The surface this binder covers is mostly helical: one long stretch of helix, part of a second helix beside it, and an adjoining loop and strand. It belongs to the bacterial transcription-repair coupling factor, and the binder is an antibody Fv.

The target sequence, which may be a single domain of the protein: MFVHHVFFWLSNAGSAEDRAQLLEGLNSLKEIEEIRQLHIGVPADTNRPVIDSSYEFSLLMLFESKEAHDAYQVHPVHQEFVQKCSSLWSKVVIYDAVEA

The starting design: VH: EVQLVESGGGLVQPGGSLRLSCAASGFAVEFSPMNWVRQAPGKGLEWVGEIGDILTGETTHYAESVKGRFTISRDDSKNSLYLQMNSLKTEDTAVYYCARIIAFQSYSKSSNANKSPWGQGTTVTVSS VL: DIVMTQTPLSLSVTPGQPASISCKSSQSLVDKYGYTYLNWVLQKPGQSPQRLIYEASKRASGVPDRFSGSGSGTDFTLKISRVEAEDVGVYYCMQLRELYTFGQGTKLEIK

The two are predicted to dock like this:
Amino acid sequence: MFVHHVFFWLSNAGSAEDRAQLLEGLNSLKEIEEIRQLHIGVPADTNRPVIDSSYEFSLLMLFESKEAHDAYQVHPVHQEFVQKCSSLWSKVVIYDAVEA
Amino acid sequence: EVQLVESGGGLVQPGGSLRLSCAASGFAVEFSPMNWVRQAPGKGLEWVGEIGDILTGETTHYAESVKGRFTISRDDSKNSLYLQMNSLKTEDTAVYYCARIIAFQSYSKSSNANKSPWGQGTTVTVSS
Amino acid sequence: DIVMTQTPLSLSVTPGQPASISCKSSQSLVDKYGYTYLNWVLQKPGQSPQRLIYEASKRASGVPDRFSGSGSGTDFTLKISRVEAEDVGVYYCMQLRELYTFGQGTKLEIK
């Protein structure tokens, strides 16, 4: 199992329109068959110094393999998402993980 | 404003090497597919290669005529794109453009988000 | 590789008259999600190329509405409803579906 976990920060923090457009883009990724599971989240209501709650959205994706993740990376729907949405964010952080 | 500026062109002998640079401003190259396109004297446009954005794998692809000899890279800290050209041939003589080629309109209302610039070009001459 | 074929390769047009450029691809430029991977690019004399049309029919920002693109599948057309002096240059169709390829170019001149 390959875990691909992406965190997004808006360029225009507080913009309800930009937030809604990014969420629309994130939801479009659900049609990509290579993704085994997809979760779109917001910061949980937790507040300790070790917790980074500064992001707008968490996008968590599970893939059967690294090969499936690599196919997702170049998928036309994913490319469209990036082109339509990349100007909405100022920062992206990615964590990729496999079974220990 | 959105701008691409190429540099590094020059005269080189067959078998030689050159490294072209493309400095971008007004957008982040890391989140955009970037391309090199060339134009031989008196000829049409020929695609040379691409590098994908960091979210779509940063995969590189090349035209068959340059595969194995040319390498595209990106330095996100300098917001720059590079073309390393090795084993140059006389048929590589051309003006080389870097370009942001996009297929889809951004949701962003920023005028820069939907710009698809080409640089002014840099000339490479391969001649003995 | 997808081959792009333009016709005509050269046009000479009286100002104010229409112009039409055809572009054919060797394979469909529409994917299973319905996206059409065709752009039109103009290179004016002494200038770098600039995008005119994307997704076969959508005008890029700042492109006059006298330019229109149409077509689907493998057959595409760029039309200029009334040619102006500033429209001179070489027009290229370009596919983006499988790597990238350009047509041969169509040189437009004012007669």

Binder residues carry H: for the heavy chain or L: for the light chain, while target residues have no prefix. Numbering is sequential along each chain. Every structure and outcome here is a computed view of the interface, and none comes from a laboratory measurement. Each mutant is built on the incumbent, the best design so far, and its substitutions are carried forward only if it takes that place.

At the start, H:F31 lies against S86, W89 and V92, while H:Y107 rests on Q21, K84, C85 and L88 and shares a backbone hydrogen bond with K84. Can you tell whether H:F31H/H:Y107G improves predicted affinity? No, predicted affinity drops sharply, and the binder cannot be placed with confidence. Glycine removes one ring and histidine makes the other more polar, so both probably sacrifice hydrophobic contact.

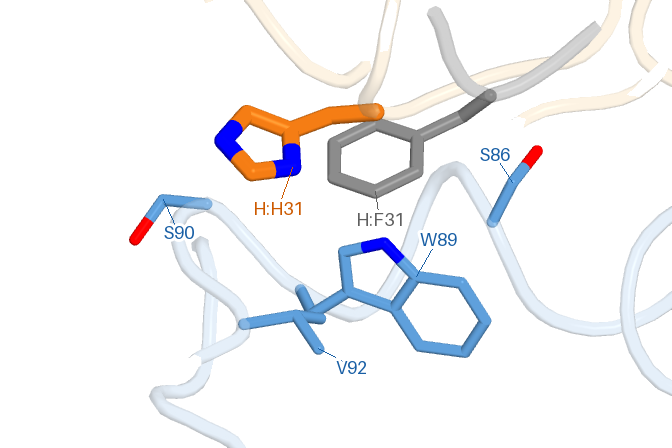
H:F31H beside S86, W89 and V92, with the old side chain in gray, the new one in orange and target residues in blue. Only one of the repeated predictions is pictured each time, with dashes for its possible hydrogen bonds; some don't hold up in repeat predictions, and the text doesn't count them.

H:D53, in CDR-H2, only grazes V82. If the binder carried H:D53L/H:Y107R, replacing the tyrosine over K84 and C85 as well, would modelled binding get stronger? No, it is predicted to weaken, and no reliable pose emerges. Arginine may sit poorly beside the positive K84, though its effect cannot be separated from the leucine's.

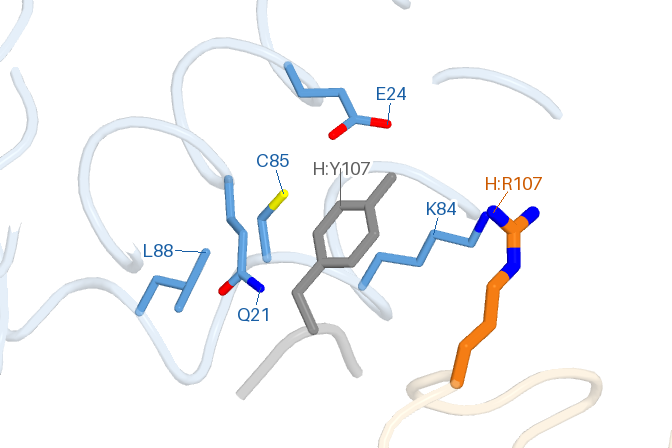
H:Y107R near Q21, E24, K84 and C85, with the mutant laid onto the incumbent's pose.

H:P33 brushes Q83, and H:T56 sits against H78 and Q79. Would H:P33Y/H:T56R be expected to bind less well than the incumbent? Yes, weaker binding is predicted. Two much larger side chains might crowd the helix, but the modelled arrangement is too uncertain to show it.

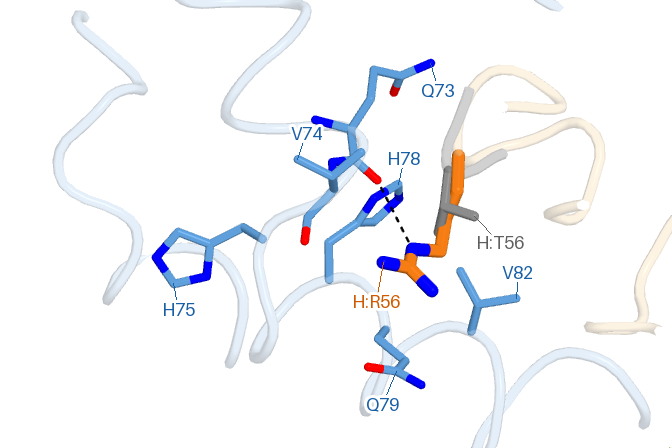
H:T56R with Q73, H78, Q79 and V82.

H:T56L/H:F104N changes the same threonine along with a CDR-H3 phenylalanine that covers E80, Q83 and K84. Is affinity predicted to improve? No, computed affinity drops. H:L56 keeps H78 and Q79 and adds V82, while H:N104 hydrogen-bonds to S87 and the K84 backbone. The binder shifts, and H:F31 slides toward S90 and K91. The new polar bonds may be a poor exchange for a broad ring lying along the helix.

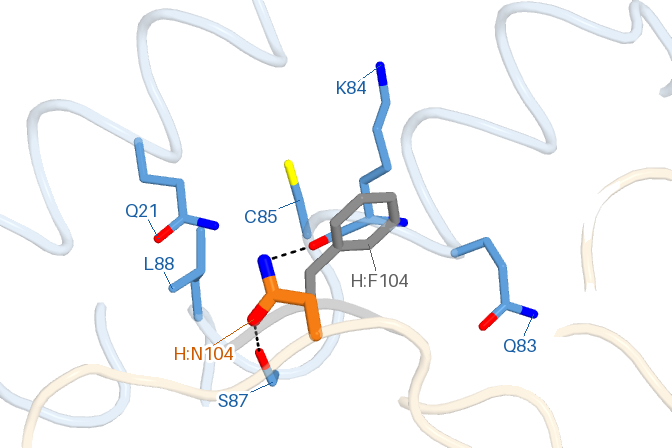
H:F104N near Q83, K84 and S87, with the old binder laid onto the new pose.

H:S106 hydrogen-bonds to the backbone of K84, a residue H:F104 also touches. Would H:F104S/H:S106Y make computed binding stronger? No, it is predicted to weaken greatly, with no dependable placement of the binder. A ring added two positions along apparently cannot stand in for the one removed.

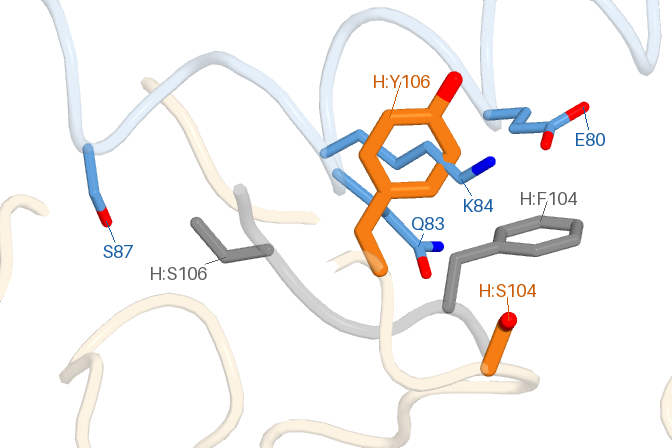
H:F104S/H:S106Y near E80, Q83, K84 and S87, with the mutant laid onto the incumbent's pose.

In CDR-L1, L:Y33 hydrogen-bonds to H75 and leans on H75 and V77. Would H:Y107K/L:Y33F, which also replaces the tyrosine over K84, be expected to bind less well? Yes, far weaker binding is expected, and the pose becomes uncertain. Lysine next to K84 could be repelled, and phenylalanine has no hydroxyl to offer H75; either may contribute.

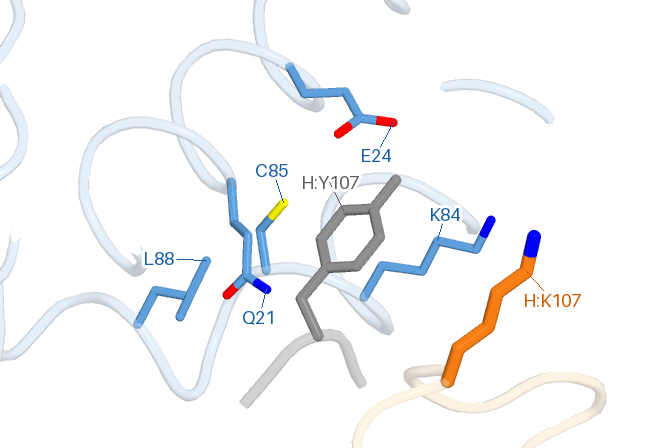
H:Y107K near Q21, E24, K84 and L88, with the mutant laid onto the incumbent's pose.

L:Y35 touches E80 and hydrogen-bonds to it, while H:T56 still meets H78 and Q79. Can you say whether H:T56S/L:Y35F improves predicted affinity? Yes, predicted affinity improves, and this mutant becomes the incumbent. H:S56 hydrogen-bonds to the Q73 backbone, and L:F35 spreads over P76, V77 and E80, although H:F31 leaves S86. Serine may reach the backbone more easily, and phenylalanine may suit the nonpolar proline and valine, but neither substitution is tested alone.

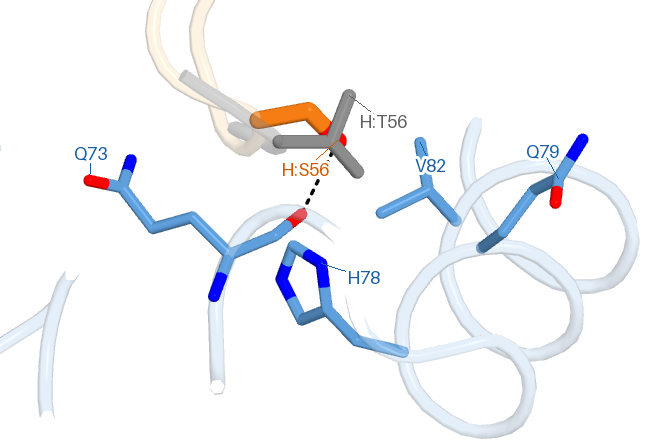
H:T56S with Q73, H78, Q79 and V82.

H:F31 now contacts W89 and V92, and H:S56 holds the Q73 backbone. If the binder carried H:F31I/H:S56A, would it be predicted to bind more strongly? No, modelled binding is much weaker. H:I31 only skims V82 and S86, and H:A56 hardly reaches Q73 and H78. Losing both the aromatic contact and the hydroxyl's bond probably outweighs gains elsewhere, including a salt bridge from H:K109 to E17.

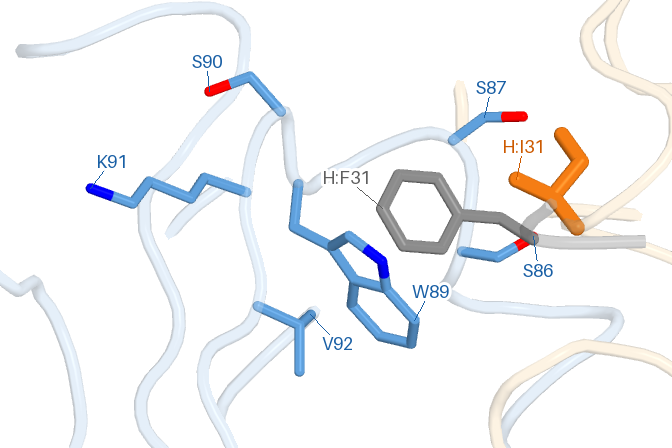
H:F31I with S86, W89 and V92.

H:L55 nestles among V82, W89 and V92, whereas H:S108 has only glancing contact with Q21, K84, S87 and L88. Is weaker binding predicted for H:L55T/H:S108Y? Yes, much weaker binding is predicted. H:T55 keeps V92 and gains a backbone hydrogen bond to H78, but loses V82 and W89. H:Y108 reaches D18, S87 and L88. A likely cost is that short, polar threonine leaves the hydrophobic patch poorly filled.

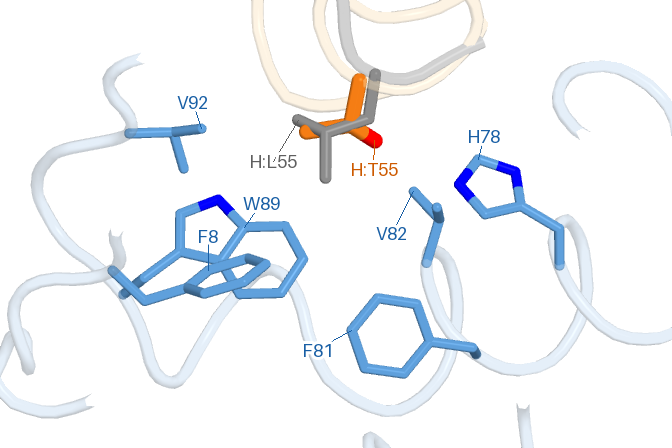
H:L55T with H78, V82, W89 and V92.

H:S56Y/H:F104M replaces the serine bonded to Q73 and the ring spanning Q79, E80, Q83 and K84. Does it raise computed affinity? No, predicted affinity falls steeply, and no trustworthy pose remains. Flexible methionine may be a poor substitute for a flat ring, or tyrosine may not fit where serine does.

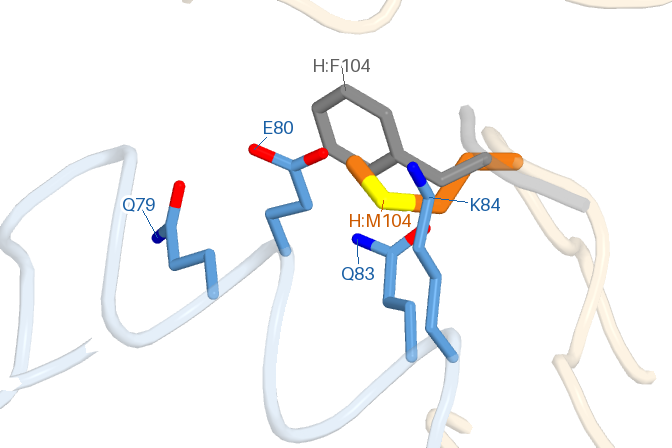
H:F104M with Q79, E80, Q83 and K84.

H:S106 hydrogen-bonds to S87 and the K84 backbone, while L:Y37 just brushes P76 and Q79. Would modelled binding strengthen with H:S106G/L:Y37H? No, it is computed to weaken. H:G106 retains only a trace of contact with K84, L:H37 has no stable partner, and H:Y107 loses a backbone hydrogen bond to Q21. Glycine lacks the hydroxyl and may also loosen CDR-H3.

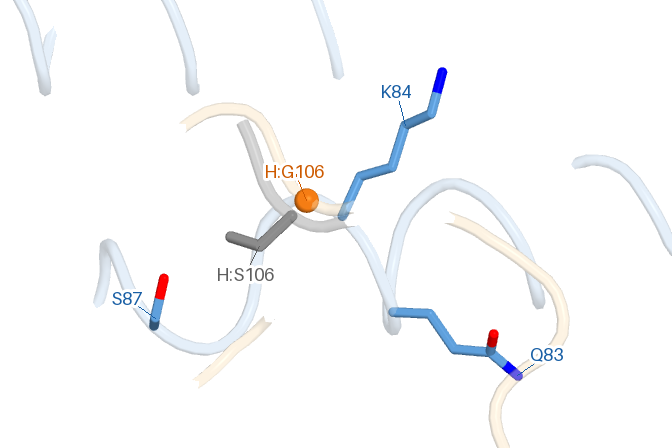
H:S106G with Q83, K84 and S87.

Neither H:A28 nor H:V29, both in CDR-H1, makes lasting contact with the target. Would H:A28Q/H:V29F be expected to bind less well? No, better binding is expected, and this mutant is the new incumbent. H:Q28 hydrogen-bonds to the backbones of S86, S87 and W89, and H:F31 regains S86, though H:Y107 and L:Y33 shed some contact. Glutamine's reach and amide group plausibly suit this exposed backbone. H:F29 still has no steady partner, but it could help by shaping the loop.

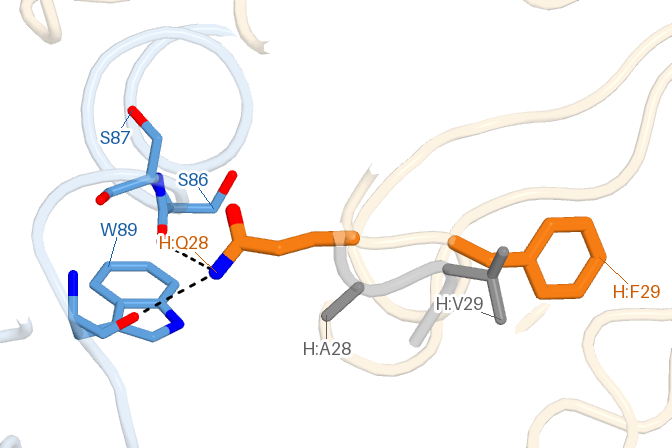
H:A28Q/H:V29F with S86, S87 and W89.

In this incumbent, H:F31 lies on S86 and W89, and H:S106 still bonds to K84 and S87. Can you tell whether H:F31N/H:S106D improves computed affinity? No, predicted affinity drops. H:N31 keeps only S86, H:D106 touches K84 without either hydrogen bond, and H:Q28 loses its bond to S86. Any attraction between aspartate and K84 seems too little to repay those bonds and the lost contact with W89.

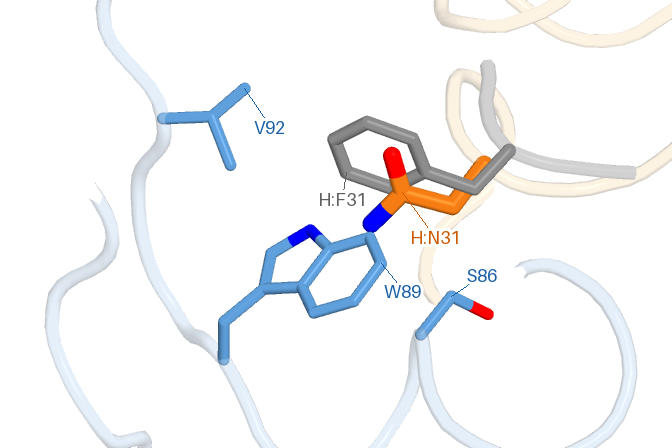
H:F31N with S86, W89 and V92.

H:F31R/L:Y33F exchanges the ring on S86 and W89 for arginine, and the tyrosine bonded to H75 for phenylalanine. Would modelled binding get stronger? No, it is predicted to be far weaker, and the binder's position is unresolved. A charge may be unwelcome at the hydrophobic patch, but L:Y33F appears in an earlier steep loss too and could share the blame.

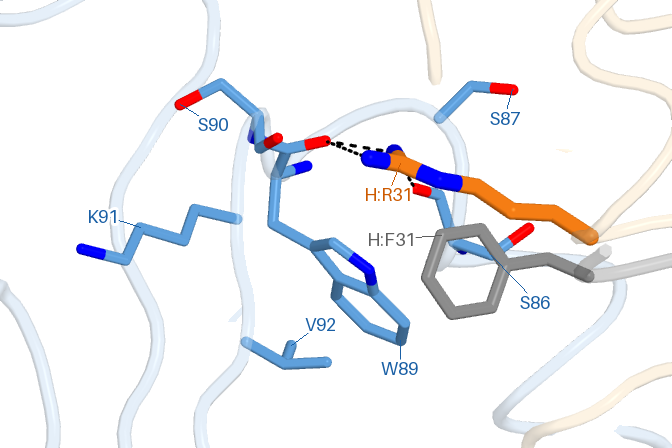
H:F31R with S86, W89, K91 and V92.

H:I102 rests against Q83, and H:S108 lightly touches K84, S87 and L88. Is H:I102L/H:S108R predicted to bind less well? No, better binding is predicted, and both substitutions join the incumbent. H:L102 keeps Q83. H:R108 forms a salt bridge with D18, hydrogen-bonds to S11 and the S87 backbone, and lies along S87 and L88, while H:S106 gives up its bond to K84. Arginine's long stem and charged tip look like the main gain, although the leucine may contribute.

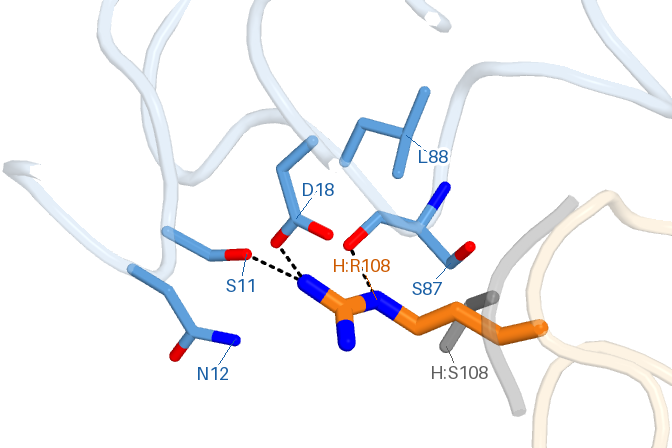
H:S108R with S11, D18, S87 and L88.

H:Y107 now covers Q21, K84 and C85 and hydrogen-bonds to E24 and the K84 backbone, while L:Y37 grazes P76. Does H:Y107H/L:Y37F improve predicted affinity? No, computed affinity drops sharply. L:F37 settles against P76, but the binder shifts, L:Y33 loses P76, and H:H107 scarcely reaches Q21 and K84. Histidine is probably too short to bridge the two helices as tyrosine does.

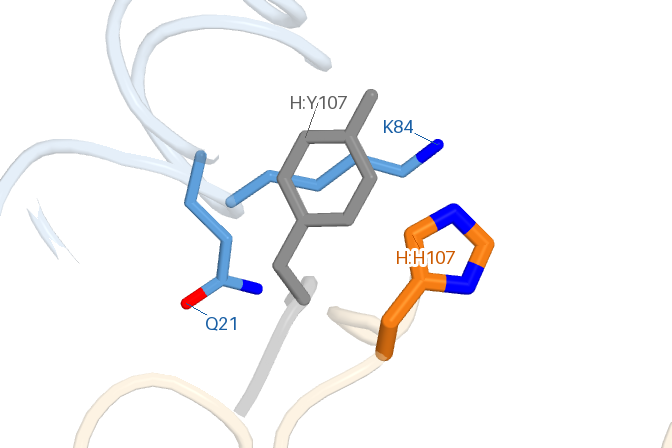
H:Y107H near Q21 and K84, with the old binder laid onto the new pose.

H:S56 bonds to the Q73 backbone, and H:S106 to S87. If the binder carried H:S56H/H:S106E, would computed binding get stronger? No, it is predicted to weaken greatly. With no convincing pose, there are no contacts to explain the result, though both sites may be better served by a small hydroxyl side chain.

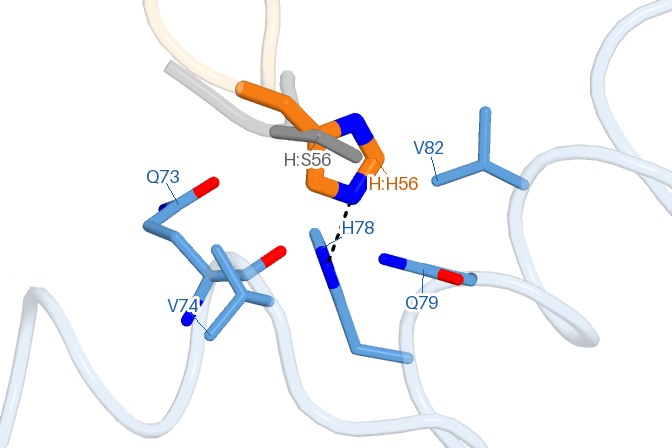
H:S56H with Q73, V74, H78 and Q79.

H:S56R/L:Y33N alters the serine at Q73 and the tyrosine that bonds to H75 and covers H75, P76 and V77. Would it be expected to bind less well? Yes, weaker binding is expected. H:R56 finds room, bonding to the Q73 and V74 backbones and touching Q79, but H:L55 loses its backbone bond to Q73. L:N33 merely brushes E31, and L:F35 lets go of P76 and V77, which suggests that the light chain's lost footing is a major cost.

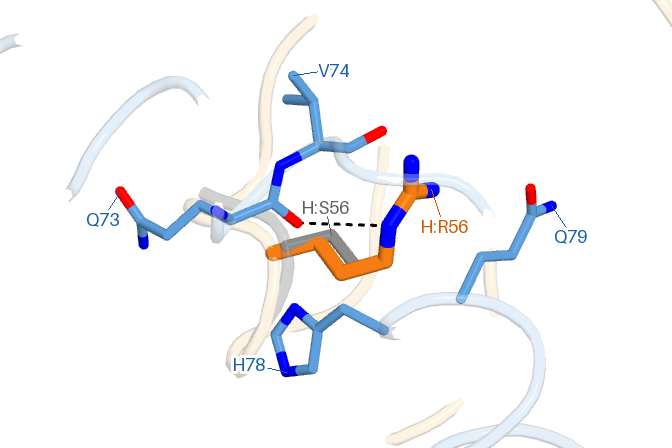
H:S56R with Q73, V74, H78 and Q79.

The best design overall carries H:A28Q/H:V29F/H:T56S/H:I102L/H:S108R/L:Y35F. It is predicted to bind far better than the start, and its interface is modelled with confidence.

Its sequence: VH: EVQLVESGGGLVQPGGSLRLSCAASGFQFEFSPMNWVRQAPGKGLEWVGEIGDILSGETTHYAESVKGRFTISRDDSKNSLYLQMNSLKTEDTAVYYCARILAFQSYRKSSNANKSPWGQGTTVTVSS VL: DIVMTQTPLSLSVTPGQPASISCKSSQSLVDKYGFTYLNWVLQKPGQSPQRLIYEASKRASGVPDRFSGSGSGTDFTLKISRVEAEDVGVYYCMQLRELYTFGQGTKLEIK

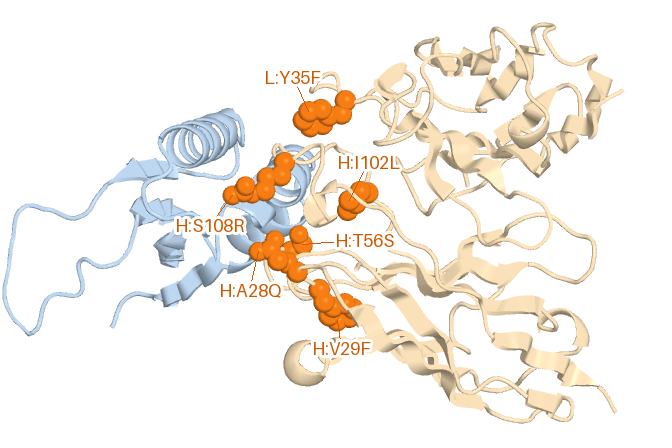
The whole final complex, with the target in pale blue, the binder in pale orange and the side chains that differ from the start as orange spheres.

Because the substitutions come in pairs, what this target wants at any single position is an inference. The predictions favor aromatic and hydrophobic side chains across the core: H:F31 and H:L55 on the patch formed by V82, W89 and V92, H:F104 along Q79, E80 and Q83 with H:L102 also on Q83, and H:Y107 reaching from K84 and C85 to Q21 and E24. On the light chain, they favor tyrosine at L:33 for H75 and phenylalanine at L:35 for P76, V77 and E80.

Around that core, the predictions favor polar side chains whose length matches the distance to a partner: glutamine at H:28 for the backbone around S87, serines at H:56 and H:106 for Q73 and S87, and arginine at H:108 for D18 and S11. They disfavor trading the core residues for smaller, more polar or charged ones, even when new hydrogen bonds appear, and every mutant that replaces either of those two serines is predicted to bind less well.